# Fitting a nanobody to a Bradyrhizobium killer protein

The target is a plasmid maintenance system killer protein from Bradyrhizobium, or possibly one domain of it.

Target sequence: MNTFADERTEDVFHGRHRTDVPESVARRAARQIDILLAAARLEDCRIAGRGRIAKRRNTAPPTFCCNTEGQWWITFQWQLEKAVNIALEDTG

The site is mostly helical. It takes in target residues E7, E10 and F13, the stretch from A30 to A40, and D44 and I47, with the N-terminal loop and K82 alongside. The binder is a 122-residue nanobody, numbered sequentially rather than by an antibody scheme.

Starting sequence: QVQLQESGGGLVQAGGSLRLSCAVSGSDIYVLLMGWYRQAPGKQREFVASIAIYGNTFYRDSVKGRFTISRDNAKNTVYLQMNSLKPEDTAVYYCNARVLPSRGSSNVQDYWGQGTQVTVSS

The two are predicted to dock like this:
């Protein structure tokens, strides 16, 4: 199972420069991803979403999401007591 | 290769304090997810505390307010300060380091220390 769904998300987390992600979004996303990676329970992931984690409908396995900024969202799945397939997505 | 060495365990009376240390070699701790787990006889290993790369901390509910995870990047060491110890905290405590994937890599790797015994007498 992959920790990051794509190279953009991995680069954002590690602080690598990306021209396709606003700096404020990248910084906030890196902090949210850090929380997701360190969480021991799905409930703890709510801290990344400022108390809100939504379940995306009709996904298998279940996909959760939280807002980063504006139309930017982080999605992830919870498997084997950890966050996997973490993606930073522009929904706009 | 990441290697972890726990120390600081021992026998302590209920209400007492201990500080566990986890010295890390083979990688800098500021790029690792560090955590503490424990295992009592006859039970499954359970999460105790973790510290995220950017500094957020997480705790098992039963230790929240009594235990504090911290790190010293200059000493490449993670700590678990355990206060107000109870007999139910008796366990072998394990340090965990989780190496996150970099570009071209596929999976998280977990490394474990050999453990340090904490015994809390009533």
């Amino acid at each position: 199972m992959n920790t990051f769904a794509d190279e953009r998300t991995e680069d954002v987390f590690h602080g690598r420069h990306r021209t396709d992600v606003p700096e404020s979004v990248a910084r906030r996303a890196a902090r949210q991803i850090d929380i997701l990676l360190a969480a021991a329970r799905l409930e703890d992931c709510r801290i990344a979403g400022r108390g809100r984690i939504a379940k995306r409908r009709n996904t298998a396995p279940p996909t959760f999401c939280c807002n980063t900024e504006g139309q930017w969202w982080i999605t992830f799945q919870w498997q084997l007591e950890k966050a996997v397939n973490i993606a930073l997505e522009d929904t706009g | 290769q990441v290697q972890l060495q726990e120390s600081g365990g021992g026998l302590v009376q209920a209400g007492g304090s201990l500080r566990l240390s986890c010295a890390v070699s083979g990688s800098d701790i500021y790029v690792l997810l560090m955590g503490w787990y424990r295992q009592a006889p006859g039970k499954q290993r359970e999460f105790v505390a973790s510290i995220a790369i950017y500094g957020n901390t997480f705790y098992r509910d039963s230790v929240k307010g009594r235990f504090t995870i911290s790190r010293d990047n200059a000493k490449n060491t993670v700590y678990l300060q355990m206060n107000s110890l109870k007999p139910e905290d008796t366990a072998v405590y394990y340090c965990n380091a989780r190496v996150l994937p970099s570009r071209g890599s596929s999976n998280v790797q977990d490394y474990w220390g050999q453990g340090t015994q904490v015994t809390v007498s009533s």

All structures and binding changes here come from computer prediction, with nothing measured at the bench. Each mutant is built on and compared with the baseline, the best design so far. Replacements are always in the nanobody.

## CDR2 against the central helix

A52Y+I53H+N107A is predicted to be strongly deleterious, and no reliable complex emerges. In the baseline, binder A52 lies against target D34, binder I53 rests on target F13, and binder N107 hydrogen-bonds to the backbone of target M1. Tyrosine may be too large for the space by the helix, but the more polar histidine or the loss of the asparagine bond could also be responsible.

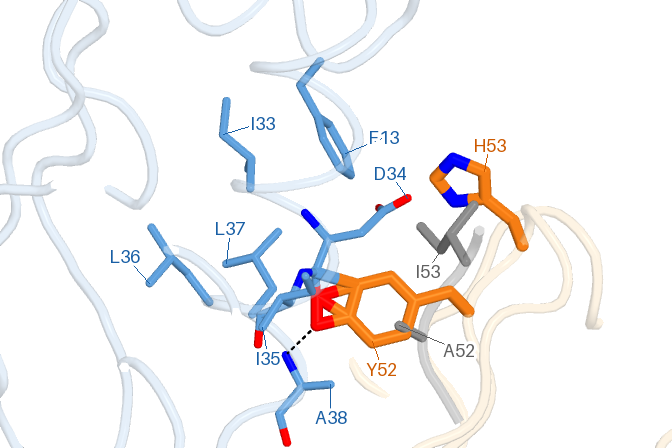
A52Y and I53H near target F13, D34 and L37, with old side chains in gray, new ones in orange and target residues in blue. Here and below, any dashes link polar atoms that lie close in one sampled model; a bond that most other predictions lack is treated as absent in the text.

For Y54L+N56T+F58L the predicted effect is positive, and this becomes the baseline. Leucine 54 keeps the tyrosine's packing on target F13, A30 and D34, though it gives up a hydrogen bond to the F13 backbone. Asparagine 56 only leaned on target I35, whereas threonine also reaches A38 and bonds to D34 through both side chain and backbone. Leucine 58 trades target I35 and I47 for A39, keeping A38 and D44.

Binder G55 also gains a backbone bond to D34, while binder R103 loses its salt bridges to target E7 and D11. A closer fit of CDR2 around D34 plausibly outweighs that loss, though the three replacements share the credit.

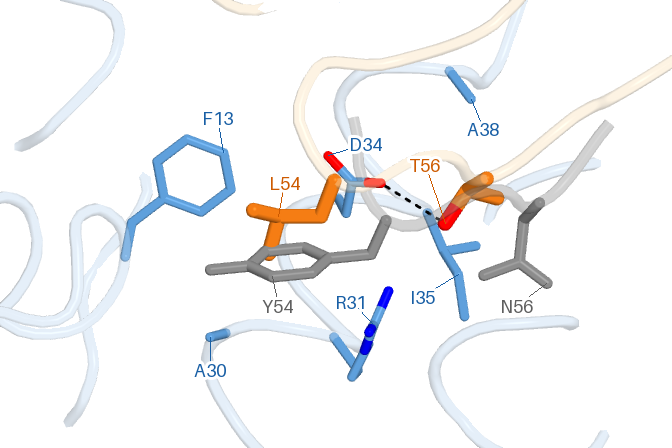
Y54L and N56T beside target F13, A30, D34, I35 and A38.

## CDR3 and its CDR2 neighbors

L100M has a large negative predicted effect, leaving no trustworthy pose. Binder L100 packs against target L37. Methionine is also hydrophobic, but longer, unbranched and more flexible, so this spot seems to depend on shape as well as greasiness.

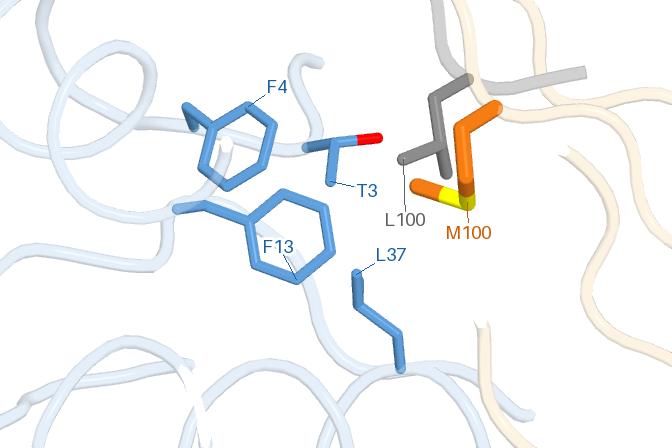
L100M with target T3, F4, F13 and L37.

S50A+R103K is predicted to be deleterious. The hydroxyl of binder S50 bonds to the backbone of target A38, which alanine can only brush. Binder R103 bonds to the backbone of target A5 and lies along D6 and E7, while lysine keeps the charge but just rests on E10. Binder L58 also slides from target A39 and D44 toward I35 and I47. Either lost hydrogen bond could explain the decline.

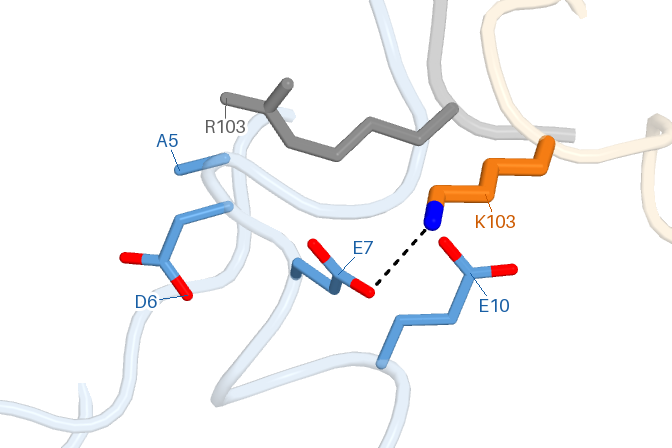
R103K next to target A5, D6, E7 and E10.

With L54E+P101E+G104L, the predicted effect is strongly negative and the binder has no dependable placement. Binder L54 covers target F13 and A30 right beside D34, an awkward setting for another negative charge. Binder P101 and G104 only graze the target's N-terminus, but replacing proline and glycine can reshape a loop, so CDR3 may contribute too.

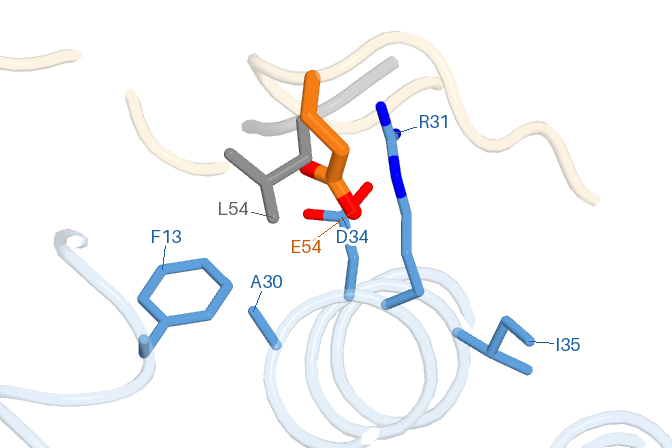
L54E, laid onto the baseline pose, among target F13, A30, R31 and D34.

## The patch formed by target F13, D34 and L37

I53L+L54F+T56N is predicted to be highly deleterious, again without a credible complex. Binder positions 53 and 54 both pack on target F13, and T56 bonds to D34. Returning to asparagine may undo that bonding, and phenylalanine may crowd the loop, although the starting design accommodates a tyrosine there.

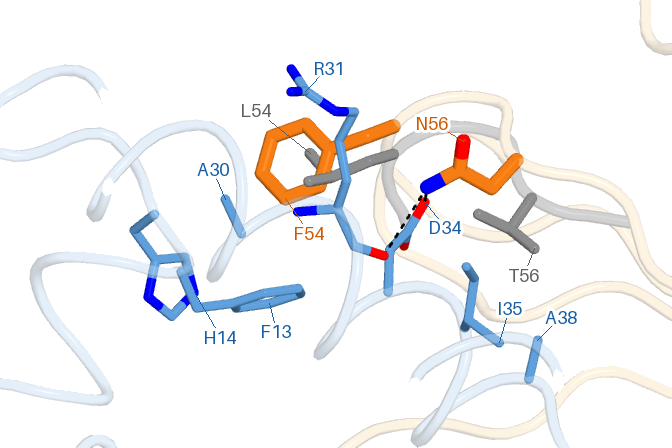
L54F and T56N facing target F13, A30, D34 and I35.

I53L alone is predicted to be beneficial and is carried forward. Like isoleucine, leucine packs on target F13 and keeps the backbone bond to D34, so the contacts do not explain the gain. Moving the branch point outward may simply fit better. This also suggests that the previous mutant's trouble involves L54F, T56N or both.

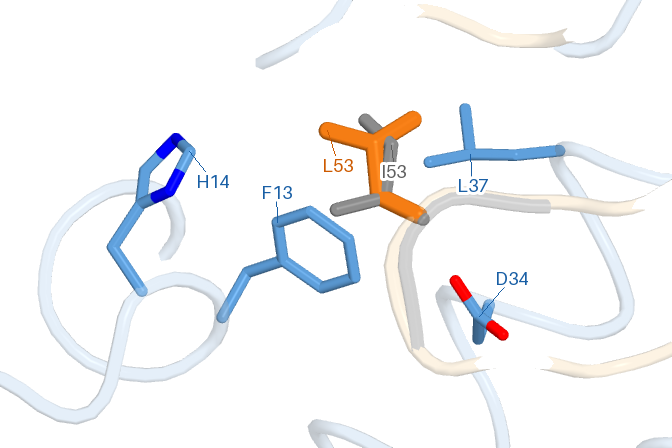
I53L with target F13, H14, D34 and L37.

In CDR1, L33V has a positive predicted effect and joins the baseline. Both side chains pack on target L37. Valine may make the same hydrophobic contact with less crowding, but the contacts themselves show no difference.

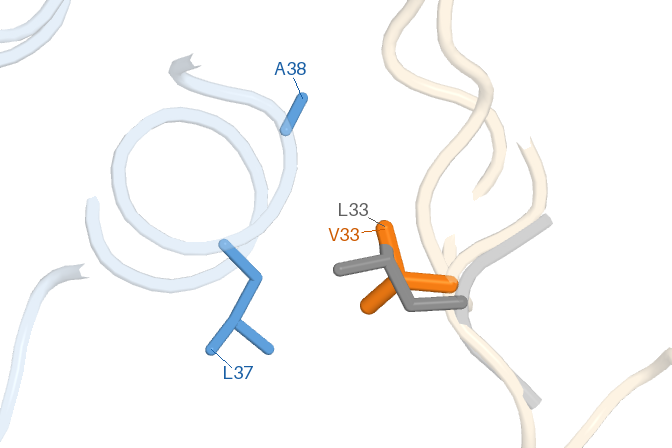
L33V opposite target L37 and A38.

L54G+T56N+R103N is predicted to be severely deleterious, and the model cannot settle on a pose. Glycine removes the side chain covering target F13 and A30, and asparagine removes the threonine hydroxyl that bonds to D34. Binder R103 only skims the target in this baseline, which makes the CDR2 replacements the likelier cause.

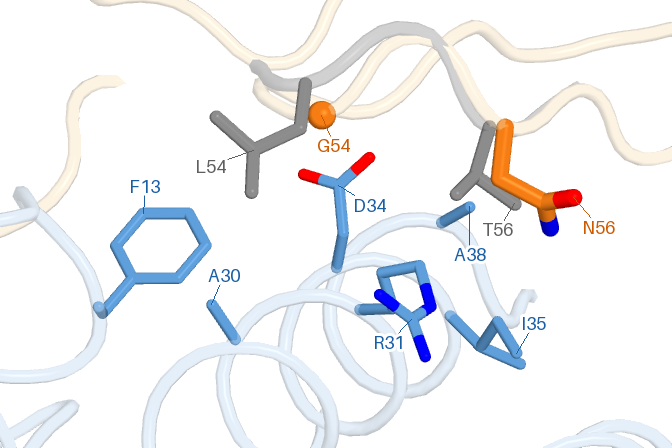
T56N and L54G, laid onto the baseline pose, near target F13, A30, D34 and A38.

## Along the helix from target D34 to I47

The predicted effect of L58F+D110N is negative. Phenylalanine keeps the leucine's contacts with target A38, A39 and D44 and adds I35 and I47. However, the pose shifts and binder L100 comes off target L37. Binder D110 lightly touches target K82, and the uncharged asparagine has no stable partner. Either the ring's bulk or the lost charge could be at fault.

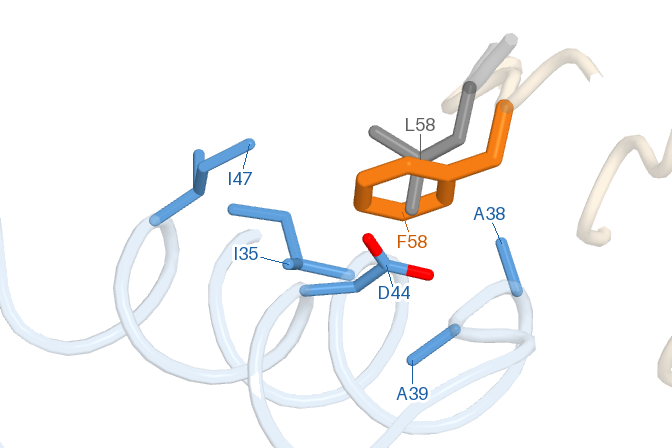
L58F over target I35, A38, A39, D44 and I47.

A52F+L100V is predicted to be strongly deleterious, with no convincing pose. Binder A52 now nestles among target D34, L37 and A38, where a ring is unlikely to fit, and valine may be too short to replace L100 against L37. Both mutants with an aromatic at 52 fare badly, though neither tests it alone.

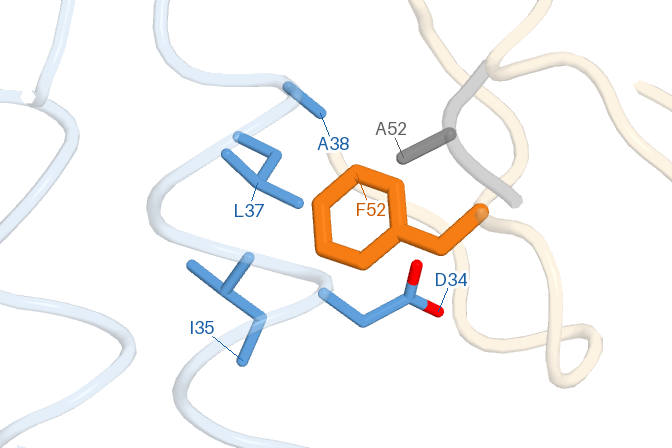
A52F against target D34, I35, L37 and A38.

For L53T+T56N+L58F, the predicted effect is large and negative. Threonine 53 gains a side-chain bond to target D34 but abandons F13. Asparagine 56 loses the threonine's bonds to D34 and touches only I35, while phenylalanine 58 swaps A39 and D44 for I35 and I47. The binder shifts, taking its V33 and A52 off target L37. New polar contacts, including a salt bridge from binder D61 to target R41, apparently cannot make up for these losses.

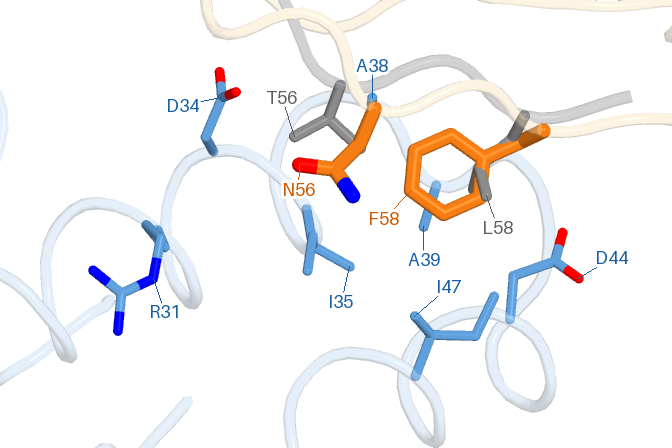
L58F and T56N along target D34, I35, A38, D44 and I47.

L58F by itself is predicted to be deleterious. The ring again adds target I35 and I47 to the leucine's partners, and CDR3 picks up contacts with target T3 and E10. Touching more residues evidently does not guarantee a better design. The contacts offer no clear cause, but the smaller leucine may sit more comfortably on the target's alanines.

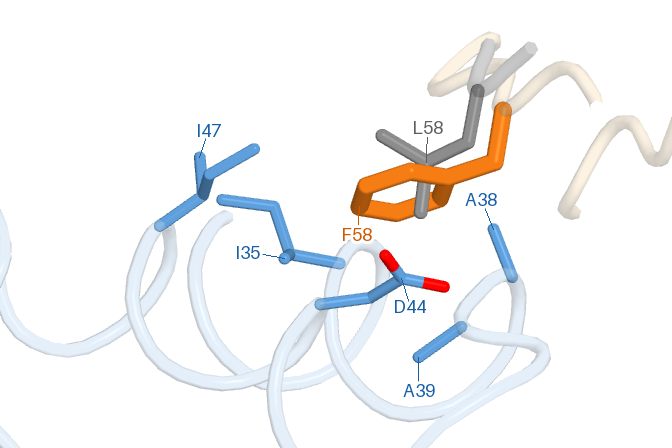
L58F with target I35, A38, A39, D44 and I47.

V108P, over in CDR3, is predicted to be neutral and is not kept. Neither valine nor proline holds a lasting contact with the target, and the loop seems to tolerate the stiffer backbone.

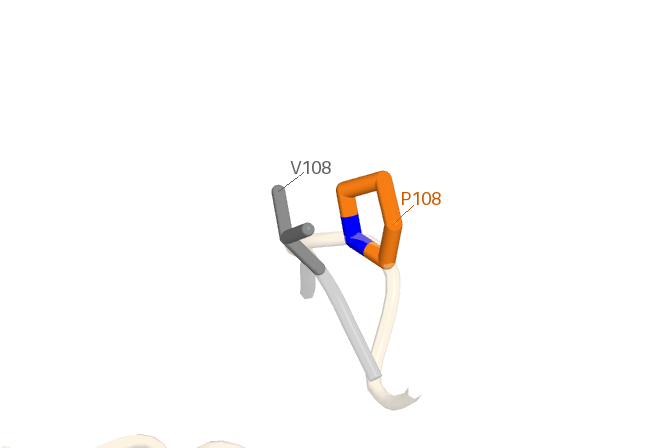
V108P, with no target residue close enough to be drawn.

L58E has a strongly negative predicted effect and yields no reliable pose. Binder L58 lies on target A38, A39 and D44. Glutamate would put a charge on a largely nonpolar surface next to an aspartate, so the cost of shedding water and charge repulsion probably both count against it.

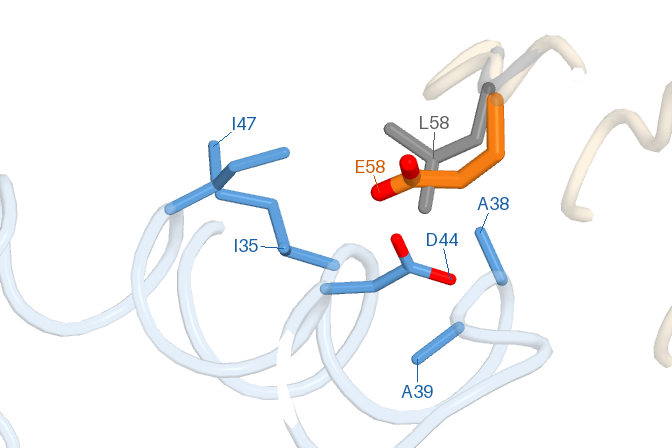
L58E, laid onto the baseline pose, near target A38, A39 and D44.

## The loop turns and the target's N-terminal side

G55W is predicted to be neutral, so glycine stays. Binder position 55 bonds to target D34 through its backbone, and tryptophan preserves that bond without adding any packing. The large ring presumably points away from the interface.

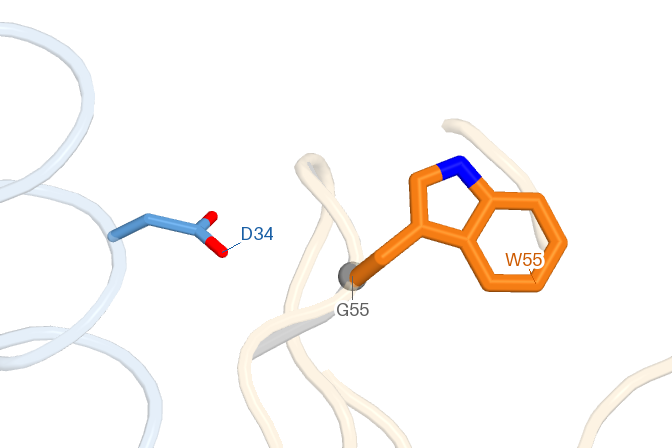
G55W beside target D34.

For V33L+R103Y there is essentially no predicted effect, and the baseline stands. Leucine 33 packs on target L37 as valine does, although binder A52 loses its own contact with L37. Where arginine 103 merely skims the surface, tyrosine packs on target A5, D6 and E7 and makes a backbone bond to E10. Since valine was preferred at 33 earlier, the tyrosine may be offsetting a loss there, but it is not tested alone.

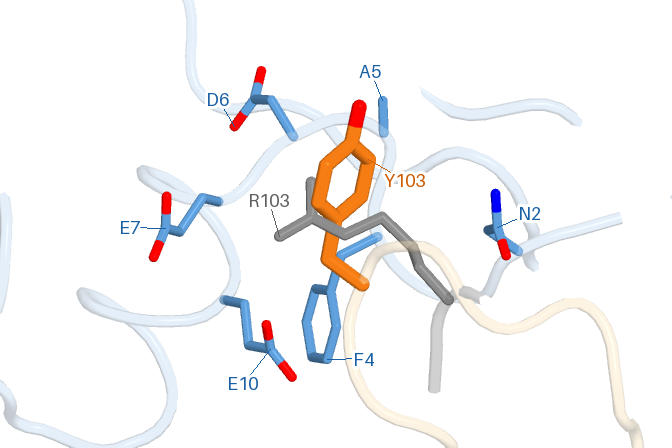
R103Y alongside target A5, D6, E7 and E10.

V31A+P101R is predicted to be beneficial and is adopted. Binder position 31 has no steady contact before or after. Proline 101 only brushes target M1 and T3, whereas arginine bonds to T3 through its backbone, including a backbone-to-backbone pairing, and binder L100 gains target F4. Proline has no amide hydrogen to donate, so freeing the backbone may matter more than adding a charge. An indirect contribution from V31A remains possible.

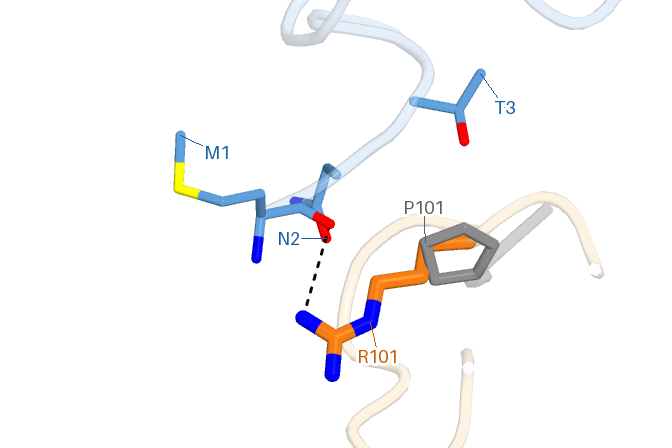
P101R next to target M1, N2 and T3.

## The whole interface

That last mutant is the best design overall. It carries V31A+L33V+I53L+Y54L+N56T+F58L+P101R, has a confidently modelled interface, and is predicted to be a large improvement on the start.

Final sequence: QVQLQESGGGLVQAGGSLRLSCAVSGSDIYALVMGWYRQAPGKQREFVASIALLGTTLYRDSVKGRFTISRDNAKNTVYLQMNSLKPEDTAVYYCNARVLRSRGSSNVQDYWGQGTQVTVSS

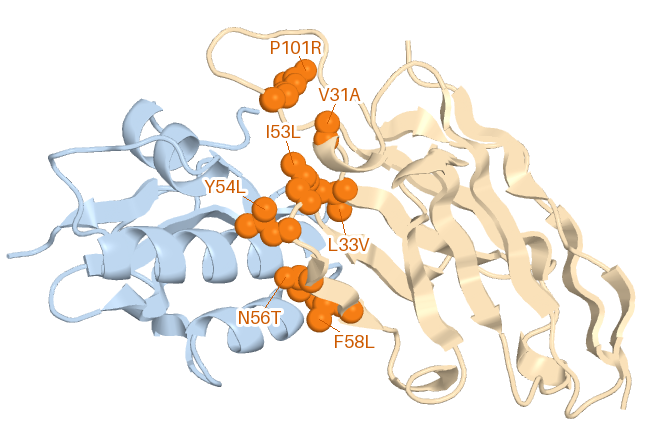
The final complex, with the target in pale blue, the binder in pale orange and side chains that differ from the start as orange spheres.

The predictions favor a CDR2 that wraps around target D34, bonding to it through the backbone of binder residues 53 to 56 and the hydroxyl of T56. Around it they favor compact hydrophobic side chains: binder L53 and L54 on target F13, V33, A52 and L100 on target L37, and L58 on target A38 and A39. Binder S50 adds a bond to the A38 backbone, and framework F47 covers target A40.

In CDR3, the favored design has a residue at 101 whose backbone can pair with target T3. Its model also shows binder S102 bonding to target E10, and salt bridges from binder R103 to target E7 and from binder D110 to target K82, though their individual value is untested. Positions 55 and 108 look tolerant.

The clearest replacements to avoid, by prediction, are methionine at 100 and glutamate or phenylalanine at 58. Aromatics at 52, polar residues at 53, glutamate, glycine or phenylalanine at 54, and a return to asparagine at 56 also look unfavorable, but that evidence comes only from combined mutants.